Q: The target is a bacterial 3-demethylubiquinone-9 3-methyltransferase, with this sequence: MTKQIYPCLWFDGQAEAAATFYCGIFKNSKITSANPMVVNFELNGQRFTGLNGGPEFRFNEAISFTVDCDNQQEIDHYWNSLIADGGSEGRCGWLKDKFGVSWQIVPSNLAELLSDPAKAEKVMQAFLKMNKFDIATLENV

The starting minibinder is: SREKRQVKAPTAPYLLRLFQRVLRETVRDEIRAASGGGGNAEERIAFHRRLIDEAVDRHVRAVEEGAAAGQPTVDRLTLAAVMINTAHAIKTA

In silico complex, binder last:
Amino acid sequence: MTKQIYPCLWFDGQAEAAATFYCGIFKNSKITSANPMVVNFELNGQRFTGLNGGPEFRFNEAISFTVDCDNQQEIDHYWNSLIADGGSEGRCGWLKDKFGVSWQIVPSNLAELLSDPAKAEKVMQAFLKMNKFDIATLENV
Amino acid sequence: SREKRQVKAPTAPYLLRLFQRVLRETVRDEIRAASGGGGNAEERIAFHRRLIDEAVDRHVRAVEEGAAAGQPTVDRLTLAAVMINTAHAIKTA
Repeated sequence: MTKQIYPCLWFDGQAEAAATFYCGIFKNSKITSANPMVVNFELNGQRFTGLNGGPEFRFNEAISFTVDCDNQQEIDHYWNSLIADGGSEGRCGWLKDKFGVSWQIVPSNLAELLSDPAKAEKVMQAFLKMNKFDIATLENV
Repeated sequence: SREKRQVKAPTAPYLLRLFQRVLRETVRDEIRAASGGGGNAEERIAFHRRLIDEAVDRHVRAVEEGAAAGQPTVDRLTLAAVMINTAHAIKTA
């Protein structure tokens, strides 16, 4: 059995607060262990470590986590929950949460919509104007 | 004549060139709206256009060279990810 690769997220004291925040958003999630220095947790079966490593590093857009969504309820849930309490909207499905971690909340059918030659240009015009993706708008162009 | 052929998905170069045009137009319009047409808007539009063109030209060249070498066609999920992430990068520059 292949050992899973997992992210270690660097925080300045907020590792457990971050893990608690994410575990309130992803239903299949739990904190597996915690102390003031290290929090181990799982989101949808994916292992994470949160490390209180100090103020030396900050998150940026070079790393992001992608959540594929099948419907608007999933998009709205993740988008609104992840930007809460000090996060910010980005463009084209991107957001930054209150800890500075970047996320992409993406409809799972966007590639299919772009494959329809009758609609591709209008789909592009629509999604390029969006922050949070709206599936109905993309489907009805 | 014969039975209608399957509707073909657009090719990767076609989609990338279409995306390039739509992204140029969208970014231009956003810069003009933000500046009211004043200041250095035209310089910023030209700057972003160069970034868009360089990014998309790299992807189109890679796809076309791969096809000439007999490599598999680029899948739809990869193209969608390229477009989303290129648009995000350009709009934050």

A: Every structure and binding outcome here comes from computation rather than experiment.

Q: Does M83K leave the binder's predicted affinity intact?

A: No, predicted affinity drops. Met83, on the binder's third helix, rests against the target's Leu114 and Met124, whereas lysine only grazes them and Phe127. A charged tip is probably a poor substitute for methionine among these nonpolar side chains.

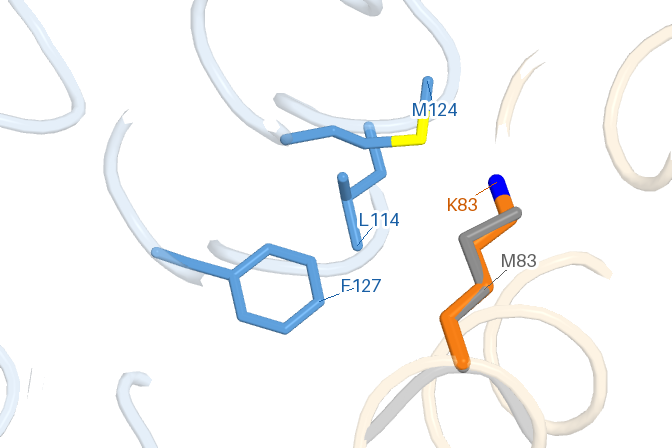
M83K beside target Leu114, Met124 and Phe127, with the old side chain gray, the new one orange and target residues blue. Here and below, any dashes link polar atoms that lie close in one sampled model; some don't hold up in repeat predictions, and the text doesn't count them.

Q: Is P10V/L15M/V22I/E30M, all in the first helix, harmful or helpful to the modelled complex?

A: Harmful. Binder Val10 loses proline's contact with target Pro117, and Met15 stays as peripheral as leucine. Binder Ile22 keeps valine's contacts with target Met124, Gln125 and Leu128 and adds Glu121. Binder Met30 lies against target Arg91 but cannot form glutamate's salt bridge. The lost charge pair may matter, though no single mutation can be blamed.

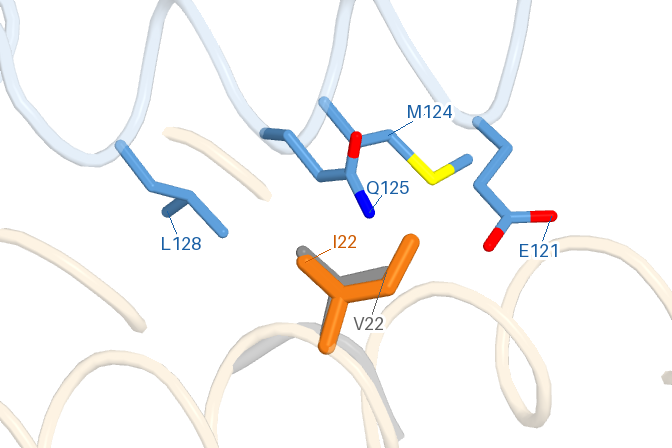
V22I with target Glu121, Met124, Gln125 and Leu128.

Q: Does I84D retain, exceed or fall short of the running best's predicted binding?

A: It falls short. Ile84, on the binder's third helix, nestles among target Cys92, Val106, Leu110 and Phe133. Aspartate makes only glancing contacts there. It is shorter and costly to strip of water, which likely makes it ill suited to this hydrophobic pocket.

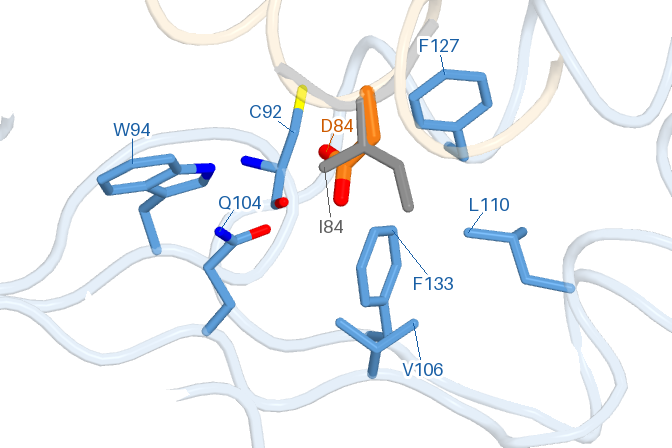
I84D with target Cys92, Val106, Leu110 and Phe133.

Q: Is K8Y/L23K/R76E/A80R predicted to hold the target more tightly?

A: Seemingly not; its grip loosens greatly. Binder position 8 remains marginal, while Lys23 and Glu76 keep their predecessors' contacts with target Leu128 and Ala111, respectively. Binder Arg80 leaves target Ala111 for Val106 and Leu110 and forms a salt bridge with Asp68. Meanwhile, binder Val7 and Thr26 lose their contacts, and Glu25 comes near the target's like-charged Glu121. The culprit is unclear, but a new salt bridge does not guarantee a better design.

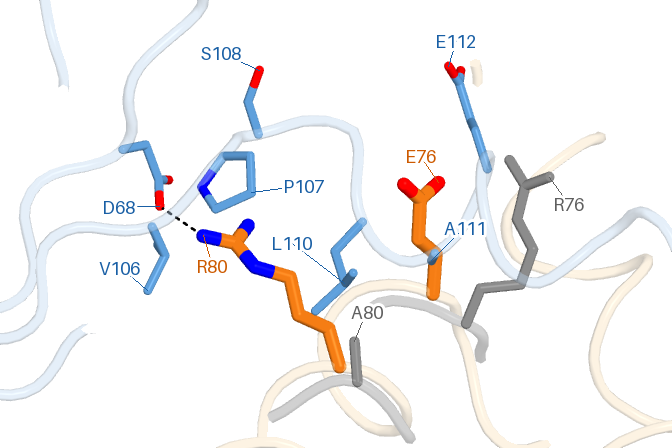
A80R and R76E with target Asp68, Val106, Leu110 and Ala111.

Q: Does the computed affinity survive E30K intact?

A: No, it drops. Glu30, on the binder's first helix, pairs with target Arg91. Lysine puts a positive charge beside that arginine, presumably turning attraction into repulsion. Binder Thr26 also slips off target Leu128, and new backbone hydrogen bonds to Arg91 do not make up the difference.

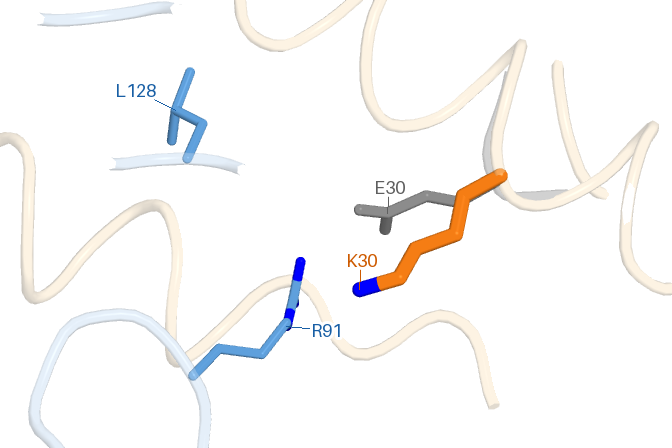
E30K with target Arg91 and Leu128.

Q: Does E30R harm or help the predicted complex?

A: It harms it. The binder's new arginine lies against target Arg91 and hydrogen-bonds to the backbone of Leu128, and binder Lys91 finds a salt bridge with target Glu61. Still, like charges face each other where glutamate had formed a pair, which probably outweighs those gains.

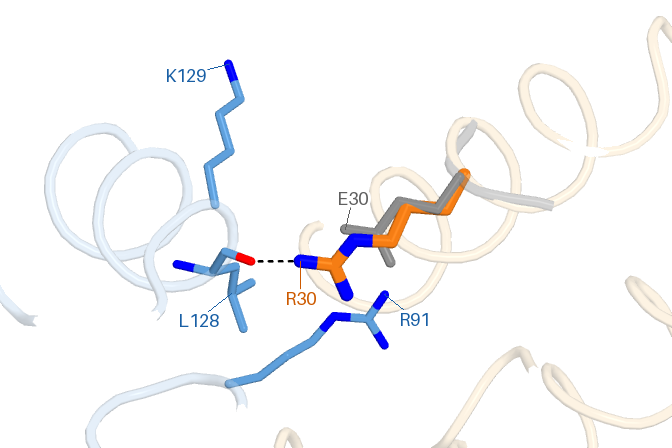
E30R with target Arg91, Leu128 and Lys129.

Q: How does the predicted binding of E30H compare with the running best?

A: It falls short. Histidine makes no lasting contact with the target, and binder Lys91 loses its hold on target Cys92 and Leu128. Every replacement for binder Glu30 has removed the salt bridge, which suggests that the acid is valuable and that avoiding a positive charge is not enough.

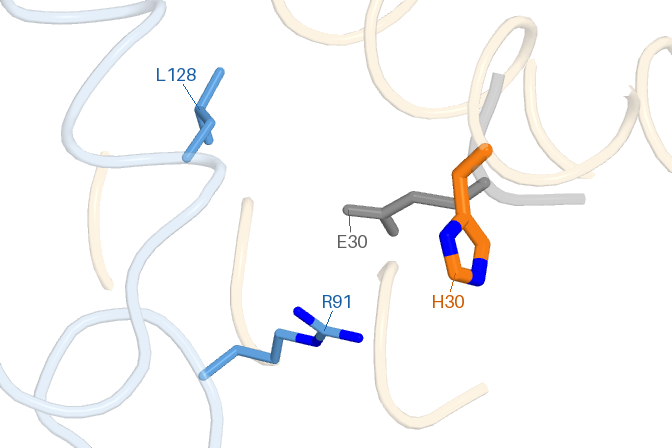
E30H with target Arg91 and Leu128.

Q: Does L77E hold the target more tightly in the model?

A: Seemingly yes, and it becomes the running best. Leu77, on the binder's third helix, only brushes target Ala111, while glutamate settles against it. Binder Phe19 loses contact with target Leu128. No salt bridge appears, so the contacts explain little; a polar side chain may simply suit this edge position.

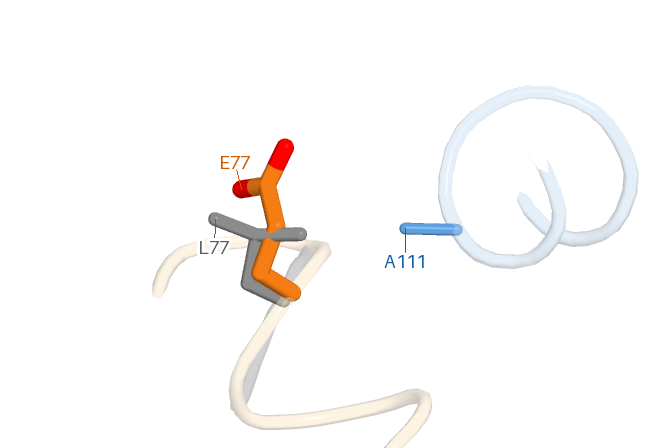
L77E with target Ala111.

Q: With Glu77 carried forward, does A87V leave predicted affinity intact?

A: No, it declines. Ala87, on the binder's third helix, lightly touches target Cys92 and Leu128, and valine presses on both and on Arg91. However, binder Met83 shifts from target Leu114 to Phe127, and Ala80 from target Ala111 to Leu110, while binder Asn85 loses its hydrogen bond to target Gln104. The branched side chain may nudge the helix out of its preferred seat.

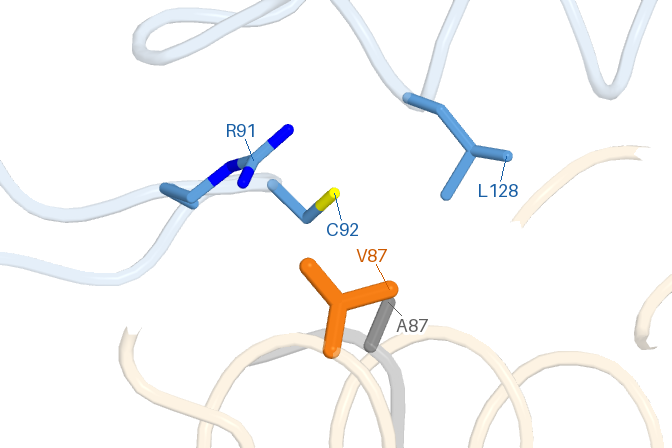
A87V with target Arg91, Cys92 and Leu128.

Q: Is F19Y predicted to be harmful or helpful?

A: Harmful. Phe19, on the binder's first helix, leans on target Met124. Tyrosine keeps that contact and reaches Leu128, while binder Lys91 comes away from target Cys92 and Leu128. The added hydroxyl gains no hydrogen bond to the target and may be unwelcome against this nonpolar surface.

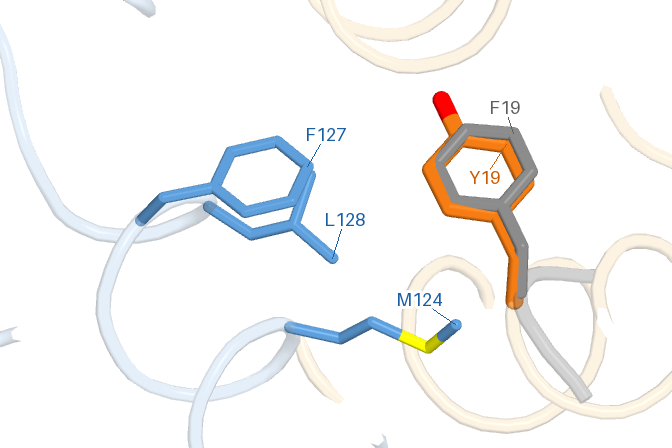
F19Y with target Met124, Phe127 and Leu128.

Q: Does I84A retain, exceed or fall short of the running best's computed binding?

A: It falls far short. Binder Ile84 fills the space by target Cys92, Leu110 and Phe133, and alanine scarcely reaches the pocket's walls. Binder Met83 also loses target Leu114. Taken with the aspartate result, this suggests that the pocket needs nonpolar bulk.

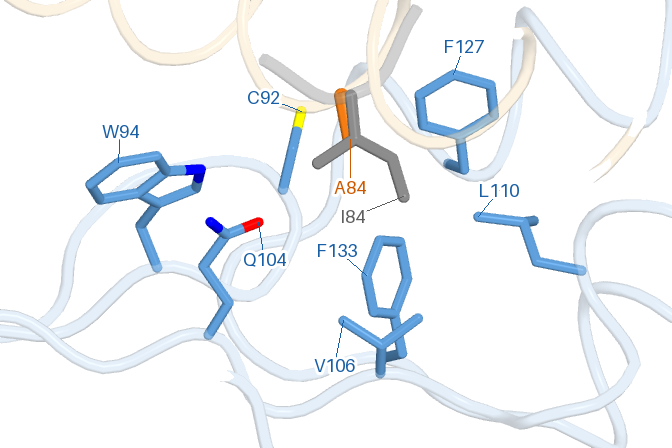
I84A with target Cys92, Leu110, Phe127 and Phe133.

Q: Is L15Q expected to hold on more tightly?

A: Seemingly not; its grip stays similar, and the running best stands. Leu15, on the binder's first helix, skims target Leu114, Ala120 and Met124. Glutamine instead hydrogen-bonds to the backbone of Leu114. That bond may merely repay the cost of taking the amide out of water.

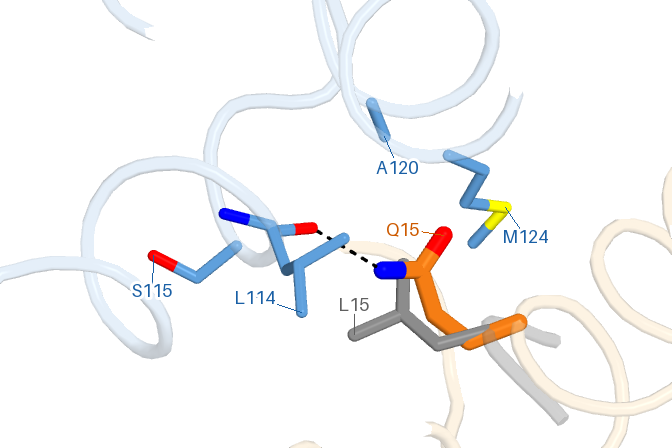
L15Q with target Leu114, Ser115, Ala120 and Met124.

Q: Does R76M leave predicted affinity intact?

A: Yes, it is about the same, so the mutation is not adopted. Arg76, on the binder's third helix, lies along target Ala111 and Glu112, while methionine moves to Leu114 and Ser115. Arginine has no salt bridge here to lose, which may be why an uncharged chain serves as well.

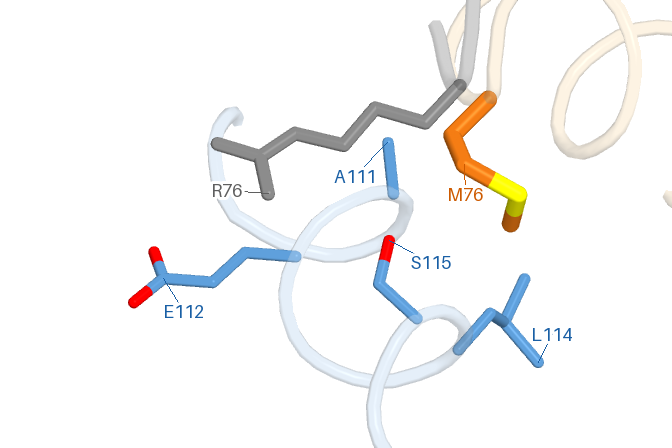
R76M with target Ala111, Glu112, Leu114 and Ser115.

Q: Is L15I harmful or helpful to the modelled complex?

A: Neither; it is roughly neutral. Like leucine, isoleucine only skims target Leu114, Ala120 and Met124. Elsewhere, binder Arg76 gains target Ser115 and binder Met83 loses target Met124. Binder position 15 seems too loosely engaged for a change in branching to matter.

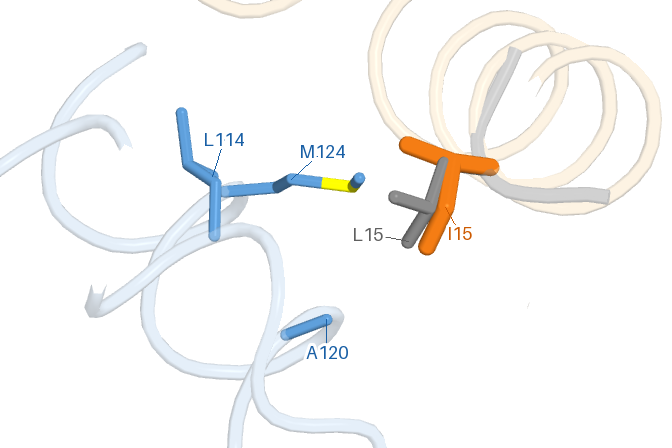
L15I with target Leu114, Ala120 and Met124.

Q: Where does R76F stand against the running best in predicted binding?

A: It roughly retains it, and arginine stays. Phenylalanine keeps the contact with target Ala111 and exchanges Glu112 for Ser115. Charged, flexible nonpolar and aromatic side chains perform alike at binder position 76, as would be expected on a permissive rim.

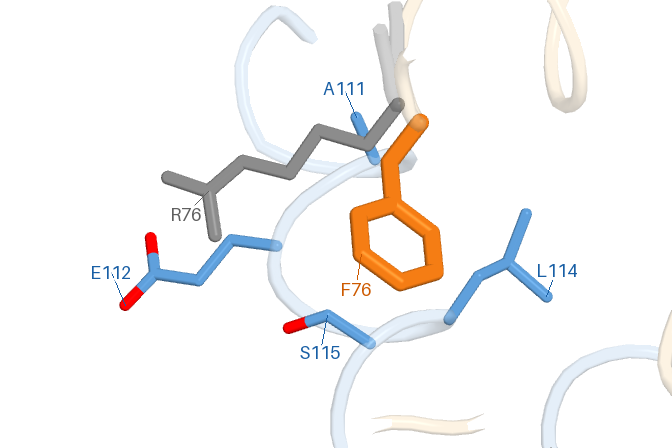
R76F with target Ala111, Glu112, Leu114 and Ser115.

Q: Does K91L give a tighter predicted hold?

A: Seemingly yes, making it the running best. Lys91, near the end of the binder's third helix, touches target Cys92 and Leu128 and hydrogen-bonds to the latter's backbone, but it also brings its positive charge close to target Arg91. Leucine keeps only the packing against Arg91. Relief of repulsion is probably worth more than the contacts surrendered.

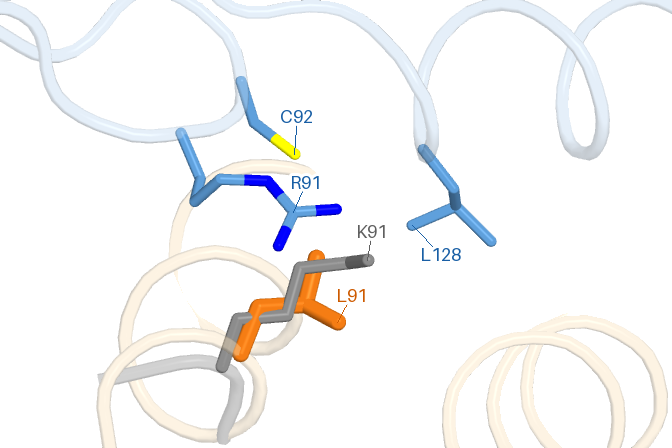
K91L with target Arg91, Cys92 and Leu128.

Q: With Leu91 carried forward too, does P13L/A62G/E64R/H88F leave predicted affinity intact?

A: No, predicted affinity actually increases, and all four mutations enter the running best. Binder position 13, in the first helix, and positions 62 and 64, in the second, have no stable target contact before or after. On the third helix, Phe88 keeps histidine's contacts with target Arg91 and Trp94 and adds Glu61. Binder Ile84 and Ala87 gain target Phe127, although binder Pro10 loses target Pro117 and binder Asn85 its bond to target Gln104. A phenyl ring plausibly suits the flat tryptophan and arginine side chains, but the other mutations could act through the binder's fold, so the credit cannot be assigned.

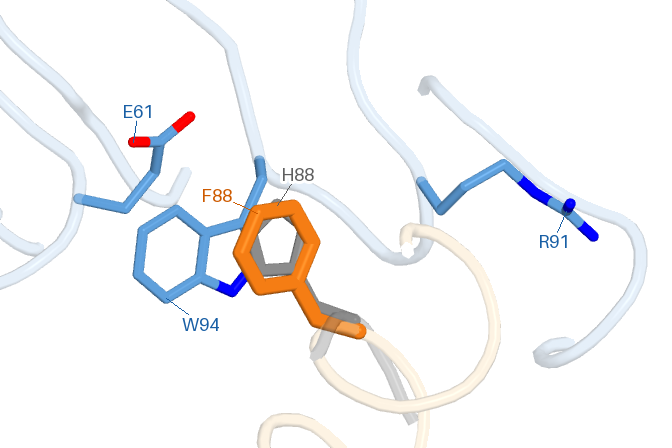
H88F with target Glu61, Arg91 and Trp94.

Q: Is F88Y harmful or helpful, according to the predictions?

A: Neither, so phenylalanine remains. Tyrosine lies against the same target residues, Glu61, Arg91 and Trp94. The ring appears to do the work, with the hydroxyl tolerated but adding nothing evident.

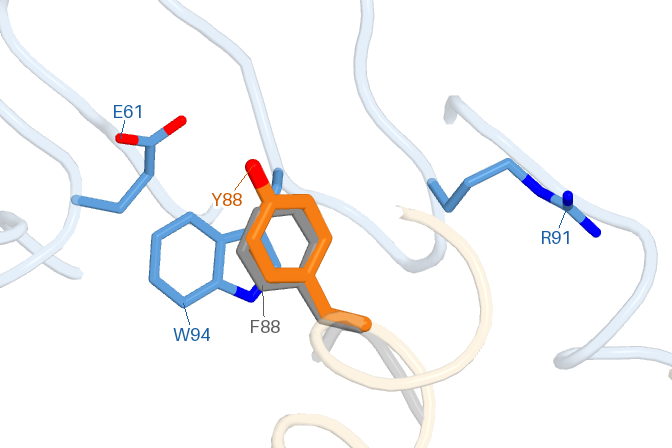
F88Y with target Glu61, Arg91 and Trp94.

Q: Does L18S/R76Y/E77A/N85I retain, exceed or fall short of the running best's predicted binding?

A: It falls far short. On the binder's first helix, Leu18 spans target Ala120, Glu121 and Met124, but serine reaches only Met124. On the third, Tyr76 trades target Ala111 and Glu112 for Ser115, Ala77 barely reaches target Ala111, and Ile85 cannot make asparagine's hydrogen bond to target Trp94. Contacts with target Phe127 fade as well. Given the tolerance at binder position 76, the other mutations are likelier causes, though none is isolated.

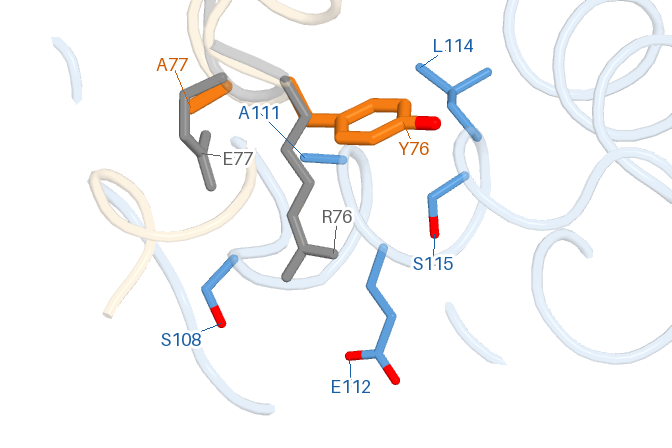
R76Y and E77A with target Ala111, Glu112 and Ser115.

Q: Which design is best overall?

A: The one combining P13L/A62G/E64R/L77E/H88F/K91L. Its predicted binding is far better than the starting design's, and its interface is modelled with confidence. Its sequence is: SREKRQVKAPTALYLLRLFQRVLRETVRDEIRAASGGGGNAEERIAFHRRLIDEAVDRHVRGVREGAAAGQPTVDRETLAAVMINTAFAILTA

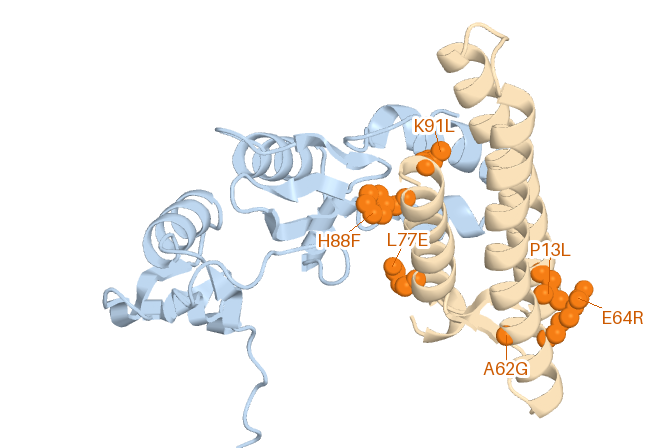
The whole final complex, with the target pale blue, the binder pale orange and side chains that differ from the start as orange spheres.

Q: What does this target want from a binder?

A: The predictions favor two helices laid against a largely hydrophobic surface. On the binder's third helix, position 84 needs nonpolar bulk such as isoleucine, near target Leu110 and Phe127. Methionine suits position 83, against target Leu114 and Met124, and position 87 does better as alanine than valine. On the binder's first helix, Leu18, Phe19, Val22, Leu23 and Thr26 cover the target's stretch from Ala120 to Leu128, with phenylalanine preferred over tyrosine at 19.

Around target Arg91, the predictions favor glutamate at binder position 30 and uncharged leucine at 91, and they accept phenylalanine or tyrosine at 88, which also meets target Trp94. Glutamate is preferred to leucine at binder position 77. The best design also keeps a salt bridge from binder Arg21 to target Glu121 and a hydrogen bond from binder Asn85 to target Trp94, though neither is tested alone. Binder positions 15 and 76 leave room for variety.

The changes to avoid, on these predictions, are positive charge near target Arg91, loss of the acid that pairs with it, charged side chains in the hydrophobic center and a shrunken residue at binder position 84.